# Designing a minibinder for a peptidase A2 domain

The target was a bacterial peptidase A2 domain-containing protein.

Target sequence: MKKMKFDYIKIGPHKRPIIPVRLSYKNSAVNVPALIDSGADFNVFHLSIAKDLGLSLNMDKPIIFGGVGEKSQKLTGFLAVLDLMIYNRGESVSFSTPIVFTNDIPSNGFSLLGEIGFFDHLGQISFFYKRGKINLEV

Starting minibinder: MEKKVRAYVVPVKIGENDYLNIQLAGEDDDSSAFLFYVEKPKSKKPVEKELTPEEILKFLKEEYGLDIDKQPKENREEFLKILKKLSQ

Computed backbone of the complex, before any changes:
């Protein structure tokens, strides 16, 4: 079991539990700030990141999934399985996990860490909003 | 005498745009995280440095192209405030 500590990041008037993760595919990797979102069913990342990794997505087999929070009923994405690494200050944990890549996230919106493929790898997560801290046990 | 501050710097992507995820740390649990935009960073590698506040600002500008004076005022002021606090 690994214990990792992160800080909330202030975004405008809000603090958000955004942590850096690394996606890896073959010899390519991209670091992404991702929002920890227990209301999201899947890990959802910008499609441009898949392009940066050199992923060949099957554009003939899109999936339809629910949007997060809003009345948006349909989002379209493309599923791939790749390595996700959670890291801070020289500590890291990695696992192979499904990720949905989509253009349906606004360009200034954050990629999401959801139930399937992130939360289901955790032993515990603690949000200390007033102190601006997040503790993960993986 | 200014104490050195630990800065953990990770170049990250939000969509097609480049940012830096910066964590500043002092002693146990005394840390804060920030997200600043950058254009065409020279380095894509995460680093950890222990430097004085002035050295951190110079390092961020030279290595990653971060100009703190061009960031949104509230973010800039909070970053500089925390940097000073951790160096005391």
């Amino acid at each position: 079991m690994k214990k990792m500590k992160f800080d909330y990041i202030k975004i405008g008037p809000h603090k958000r539990p955004i942590i850096p993760v690394r996606l890896s595919y073959k010899n390519s990797a991209v670091n992404v700030p991702a929002l920890i979102d227990s209301g999201a069913d899947f890990n959802v990342f910008h499609l441009s990141i898949a392009k940066d990794l050199g992923l060949s997505l099957n554009m003939d087999k899109p999936i339809i999934f629910g949007g997060v929070g809003e009345k948006s009923q349909k989002l379209t994405g493309f599923l791939a399985v790749l390595d996700l690494m959670i890291y801070n200050r020289g500590e890291s944990v990695s696992f192979s996990t499904p990720i949905v890549f989509t253009n349906d996230i606004p360009s200034n919106g954050f990629s999401l860490l959801g139930e399937i493929g992130f939360f289901d790898h955790l032993g515990q997560i603690s949000f200390f909003y007033k102190r601006g801290k997040i503790n993960l046990e993986v | 005498m200014e104490k050195k501050v630990r800065a953990y710097v990770v170049p990250v992507k939000i969509g097609e745009n480049d940012y830096l995820n910066i964590q500043l740390a002092g002693e146990d649990d005394d840390s804060s995280a920030f997200l600043f935009y950058v254009e065409k960073p020279k380095s894509k590698k995460p680093v950890e440095k222990e430097l004085t506040p002035e050295e951190i600002l110079k390092f961020l500008k030279e290595e990653y192209g971060l100009d703190i004076d061009k960031q949104p005022k509230e973010n800039r002021e909070e970053f500089l405030k925390i940097l000073k606090k951790l160096s005391q």

All structures and binding changes here were predicted by computer, not measured in a lab.

## The strands facing target D7 and P33

The first trial was S31Y, in the binder's third strand, where the serine side chain hydrogen-bonded to target D7, R89 and K133. Relative to the starting design, the first incumbent, it made a far poorer predicted binder. Tyrosine rested against D7 and R89 but kept only the backbone bond to K133, and binder D29 lost its salt bridge to target K5. The ring was probably too large for this polar network.

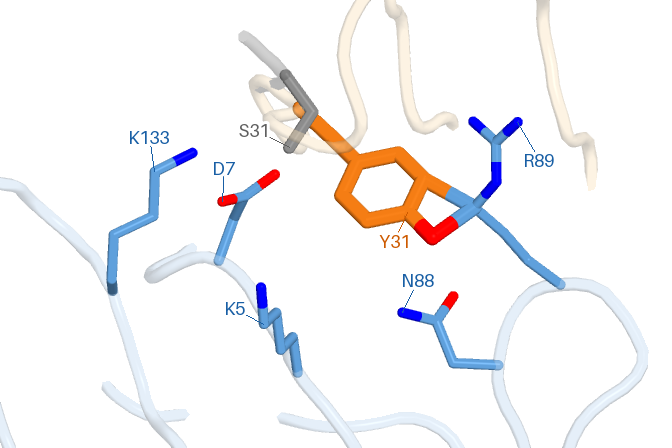
S31Y near target D7, R89 and K133, with the old side chain gray, the new one orange and target residues blue. Dashes in these pictures mark polar contacts in a single prediction; the description keeps to bonds found in a majority of the models.

V12Y changed a first-strand valine that sat against target N31, V32 and P33. The variant was predicted to lose much of its affinity. Tyrosine also reached target P20, but neighboring binder K13 lost its backbone hydrogen bond to N31, suggesting that the extra bulk pried the strands apart.

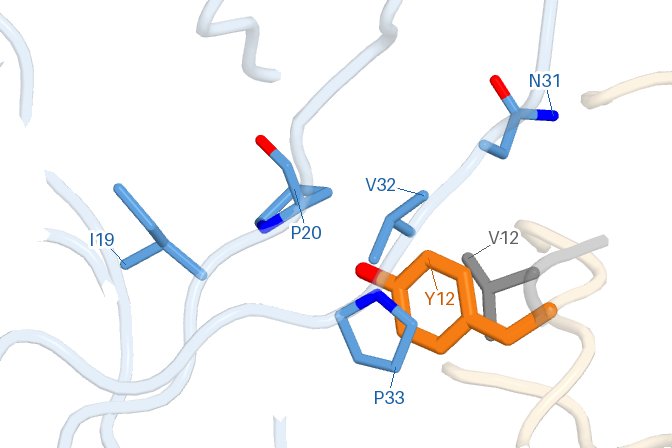
V12Y beside target P20, N31, V32 and P33.

S31K returned to the serine bonded to target D7, R89 and K133. The change sharply decreased predicted affinity, and the binder could not be placed reliably. Lysine might have paired with D7, but its length, and its positive charge beside R89 and K133, likely counted for more.

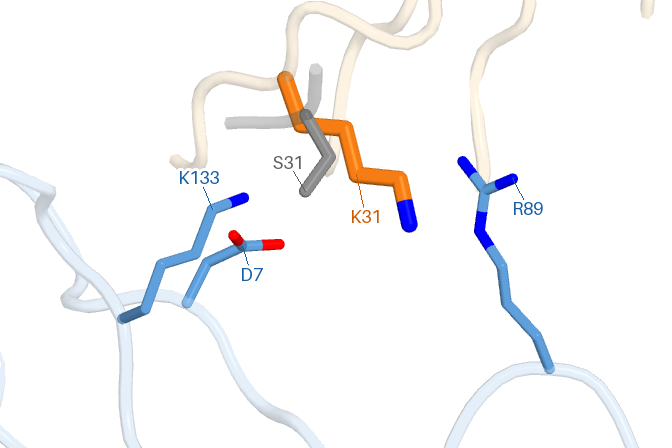
S31K with target D7, R89 and K133.

Next door, S32P replaced a serine that only grazed target D7. With it, computed affinity fell steeply. Proline touched target K10 and binder A33 gained backbone bonds to target Y8 and K10, but binder Q23 let go of target D7 and R89. Proline's rigid backbone may have shifted the strand at the expense of existing contacts.

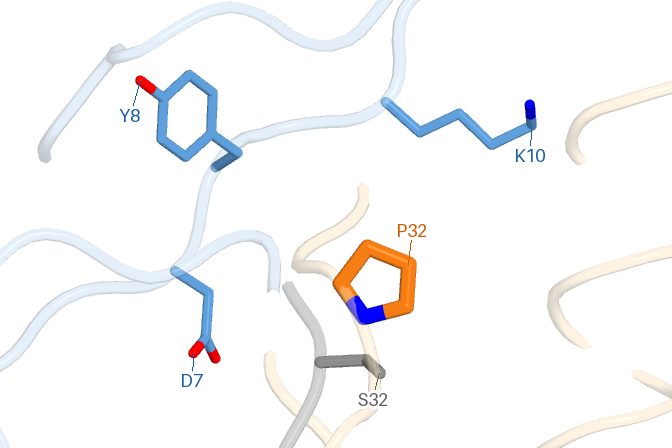
S32P near target D7, Y8 and K10.

A33F put a phenyl ring on the third-strand alanine that lay against target D7. Against the incumbent, it lost heavily on predicted affinity. No dependable binding arrangement emerged, plausibly because there was room here only for a small side chain.

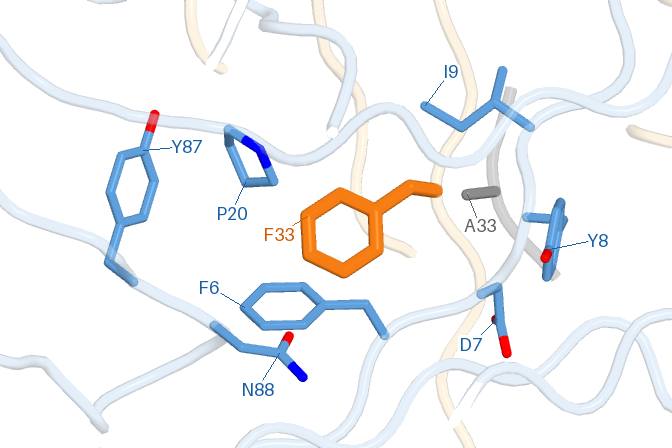
A33F among target D7, I9, P20 and Y87.

In the first strand, K13W replaced a lysine that leaned on target V30 and paired its backbone with target N31. Introducing it was predicted to lower binding. The backbone bond survived, but the V30 contact disappeared, as did those from binder G15 and E16 to target S48. A rigid ring may follow this surface less well than a flexible chain.

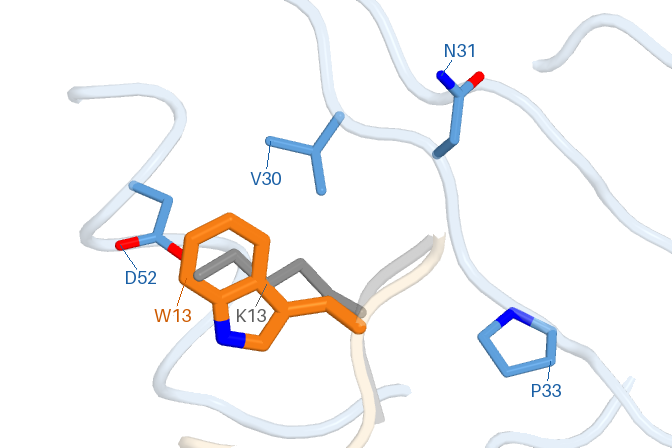
K13W with target V30, N31, P33 and D52.

## The second helix and positions across the sheet

E74Y altered the binder's second helix, where glutamate just brushed target G12. The result was predicted to bind about as well as the incumbent and was not kept. Tyrosine settled against target G12 and P13, but covering that loop apparently added little.

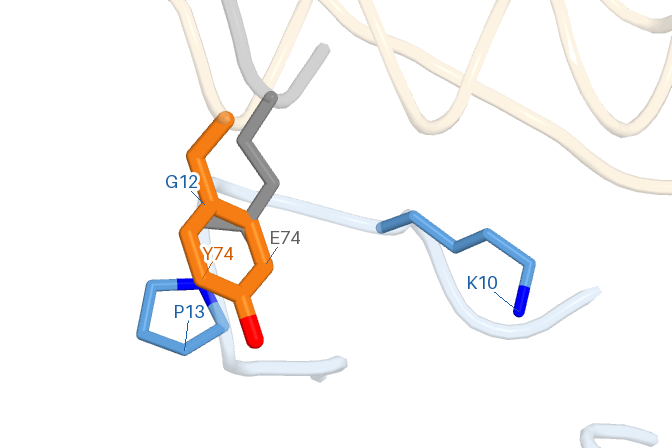
E74Y near target K10, G12 and P13.

V12P revisited the valine touching target N31, V32 and P33. This variant was expected to lose a great deal of affinity, and its placement on the target was uncertain. Proline lacks a backbone NH and fits strands poorly, so it probably disturbed the pairing beside it.

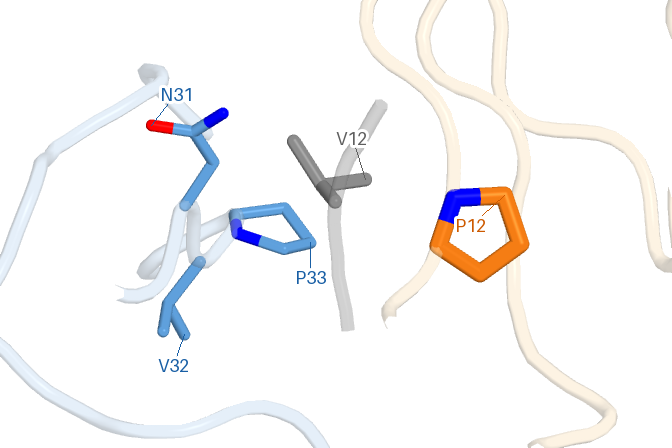
V12P beside target N31, V32 and P33.

Q23P removed a second-strand glutamine that hydrogen-bonded to target D7 and R89. The change greatly decreased modelled affinity and left no convincing complex. Proline cannot supply those side-chain bonds and may also have distorted the binder's sheet.

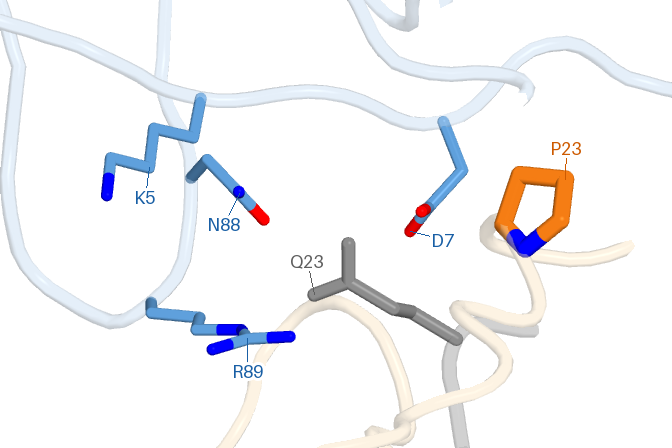
Q23P laid onto the earlier design's pose, with target K5, D7, N88 and R89.

E48W changed a fourth-strand glutamate that had no consistent partner on the target. Predicted affinity stayed about where it was, and the incumbent remained. Tryptophan found no lasting contact either, so its large surface presumably went unused.

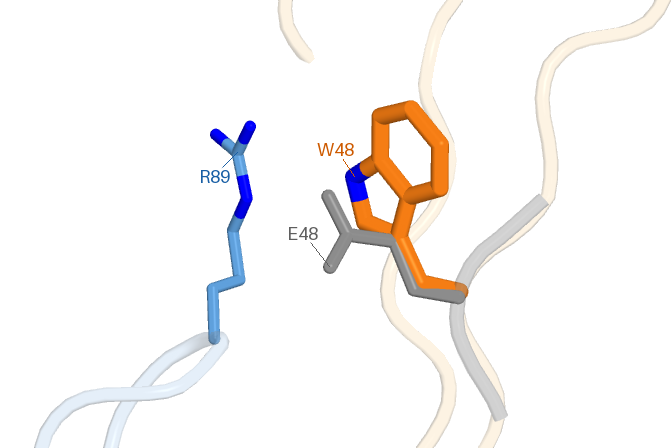
E48W with target R89.

## The surface around target P33, F110 and V30

L35M replaced the third-strand leucine nestled against target P33 and F110. It lost to the incumbent on predicted affinity. Methionine touched the same residues, but binder Q23 and S31 lost their hydrogen bonds to target R89. Leucine's branched shape may have seated the sheet more precisely.

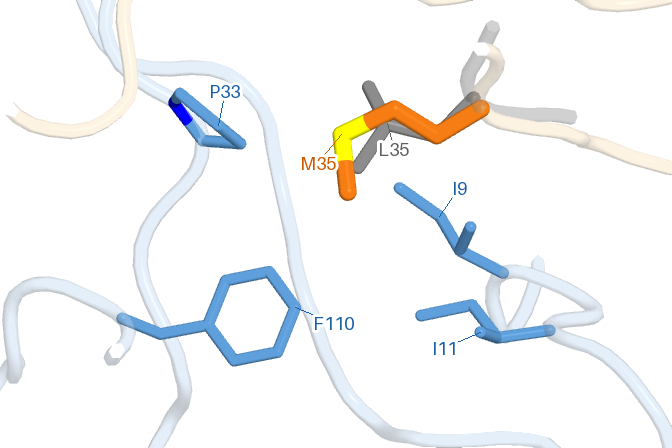
L35M among target I9, I11, P33 and F110.

L35Y offered an aromatic ring to the same target pair, P33 and F110. Introducing it lowered predicted binding substantially. Tyrosine kept P33 and reached target I9 but gave up F110, which suggests that the ring did not fit the space leucine had filled.

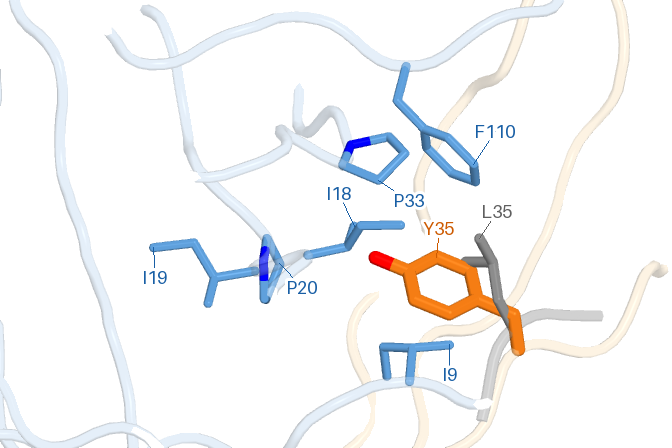
L35Y near target I9, P20, P33 and F110.

L35Q put a polar amide in place of that leucine's hydrophobic contact. Relative to the incumbent, it made a poorer predicted binder. Glutamine left target P33 and F110 for I11, while its backbone bonded to target K10. A polar tip probably suited the greasy patch poorly.

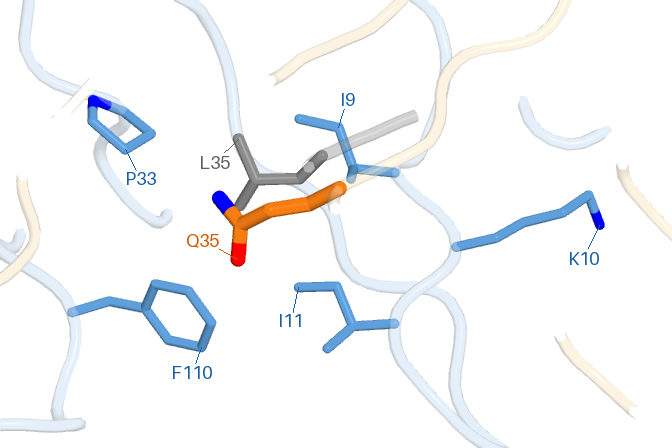
L35Q with target K10, I11, P33 and F110.

K13H went back to the lysine alongside target V30 and N31. The variant was predicted to suffer a large loss of affinity. Histidine preserved both contacts, although, as with tryptophan, binder E16 parted from target S48 and binder L35 from target P33. The contacts do not explain why this drop was larger.

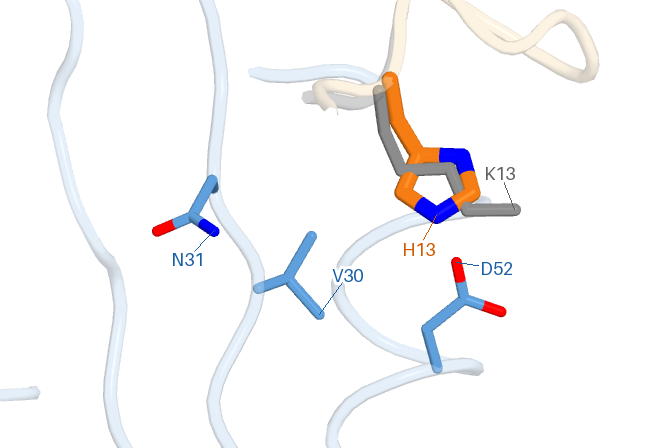
K13H beside target V30, N31 and D52.

## Around target D7, I9 and N31

A33S added a hydroxyl to the alanine resting on target D7. The change increased predicted affinity, and this design became the incumbent. Serine stayed against D7 and hydrogen-bonded to it, while its backbone paired with target K10. Binder E48 gained a salt bridge to target R89, though binder D29 lost its bridge to target K5. Serine likely gave the aspartate a partner while staying small enough to fit where phenylalanine had not.

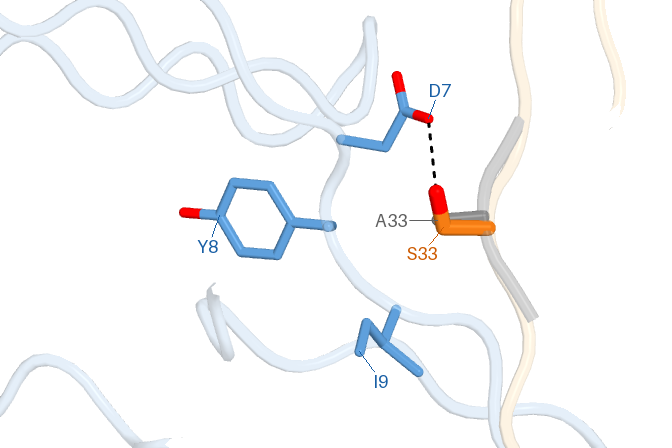
A33S with target D7, Y8 and I9.

On the A33S background, P11Y replaced a first-strand proline that scarcely met target N31. Computed affinity fell. Tyrosine made no more contact than proline had, so the effect was probably indirect: binder E48 lost its bridge to target R89, although binder K13 gained one to target D52.

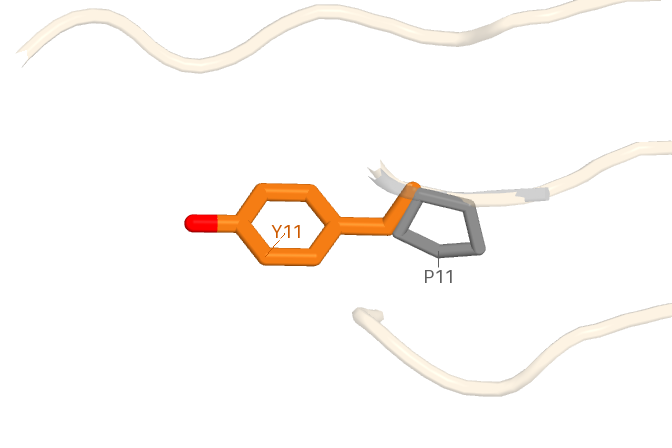
P11Y, with no target residue close enough to be drawn.

N21Y changed a second-strand asparagine that, in the incumbent, only skimmed target I9 and P20. The variant won on predicted affinity and was carried forward with A33S. Tyrosine lay against both residues, probably covering hydrophobic surface that asparagine had left open. Polar contacts shifted too, with binder Q23 trading target D7 for N88 and R89.

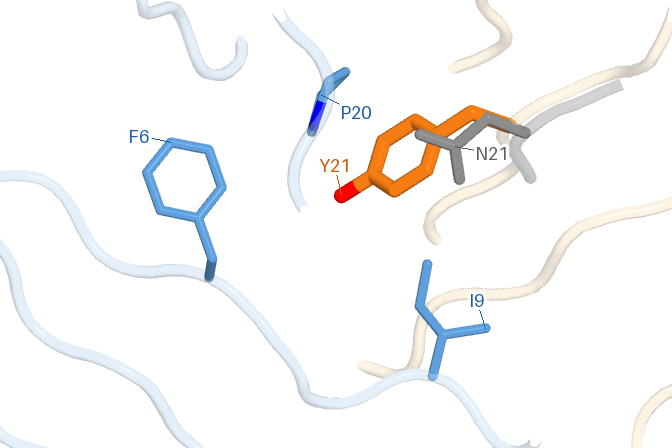
N21Y near target F6, I9 and P20.

K44E reversed the charge of a binder loop residue in glancing contact with target N31. Introducing it left predicted binding essentially intact, and it was not adopted. Glutamate stayed equally marginal, suggesting that charge mattered little there.

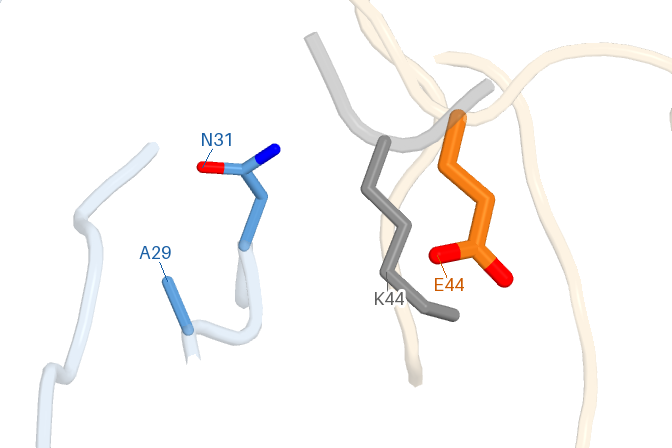
K44E with target A29 and N31.

Y21K exchanged the tyrosine lying on target I9 and P20 for lysine. This made a poorer predicted binder than the incumbent. Lysine still reached both residues, but binder Q23 returned to target D7 and binder D30 lost a salt bridge to target K133. A thin, charged chain likely covered the patch less effectively than a ring.

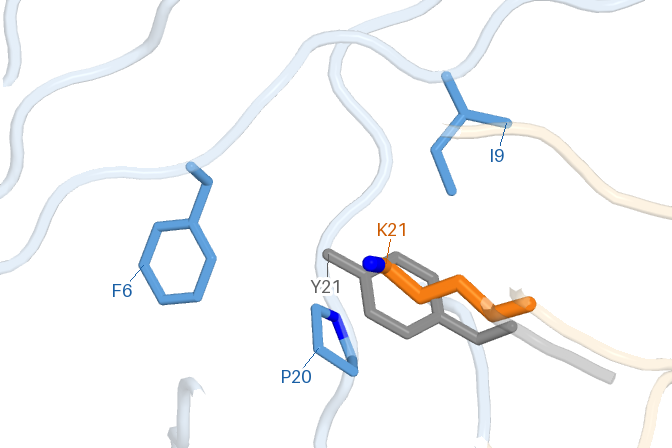
Y21K near target F6, I9 and P20.

## What this target wants from a binder

The best design was A33S+N21Y, predicted to bind far better than the start.

Final sequence: MEKKVRAYVVPVKIGENDYLYIQLAGEDDDSSSFLFYVEKPKSKKPVEKELTPEEILKFLKEEYGLDIDKQPKENREEFLKILKKLSQ

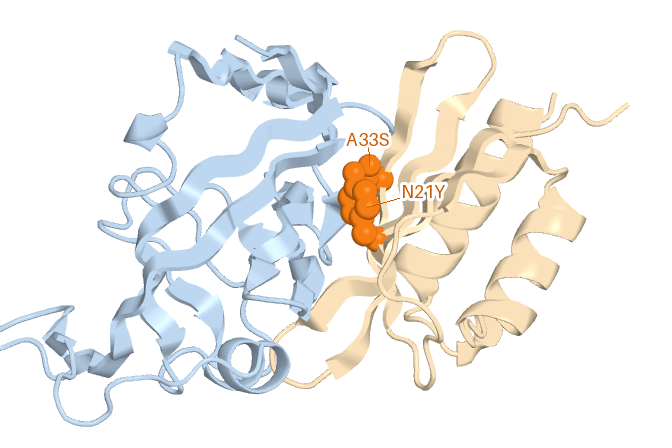
The final complex, with the target pale blue, the binder pale orange and the A33S+N21Y side chains as orange spheres.

The predictions favored small hydroxyl side chains facing target D7, supplied by binder S31 and S33, with binder Q23 hydrogen-bonding to target N88 and R89 nearby. On the hydrophobic surface, they favored an aromatic ring at binder position 21 over target I9 and P20, and leucine at position 35 against target P33 and F110. Along target V30 to P33, they preferred the binder's compact V12 and flexible K13, whose backbone paired with target N31.

They argued against bulk at binder positions 12, 31 and 33, rings at 13, methionine, tyrosine or glutamine at 35, and new prolines in the contacting strands. Substitutions at the fringe, at 11, 44, 48 and 74, brought no predicted gain. A large side chain helped only at 21, where hydrophobic target surface appeared to lie within reach but poorly covered.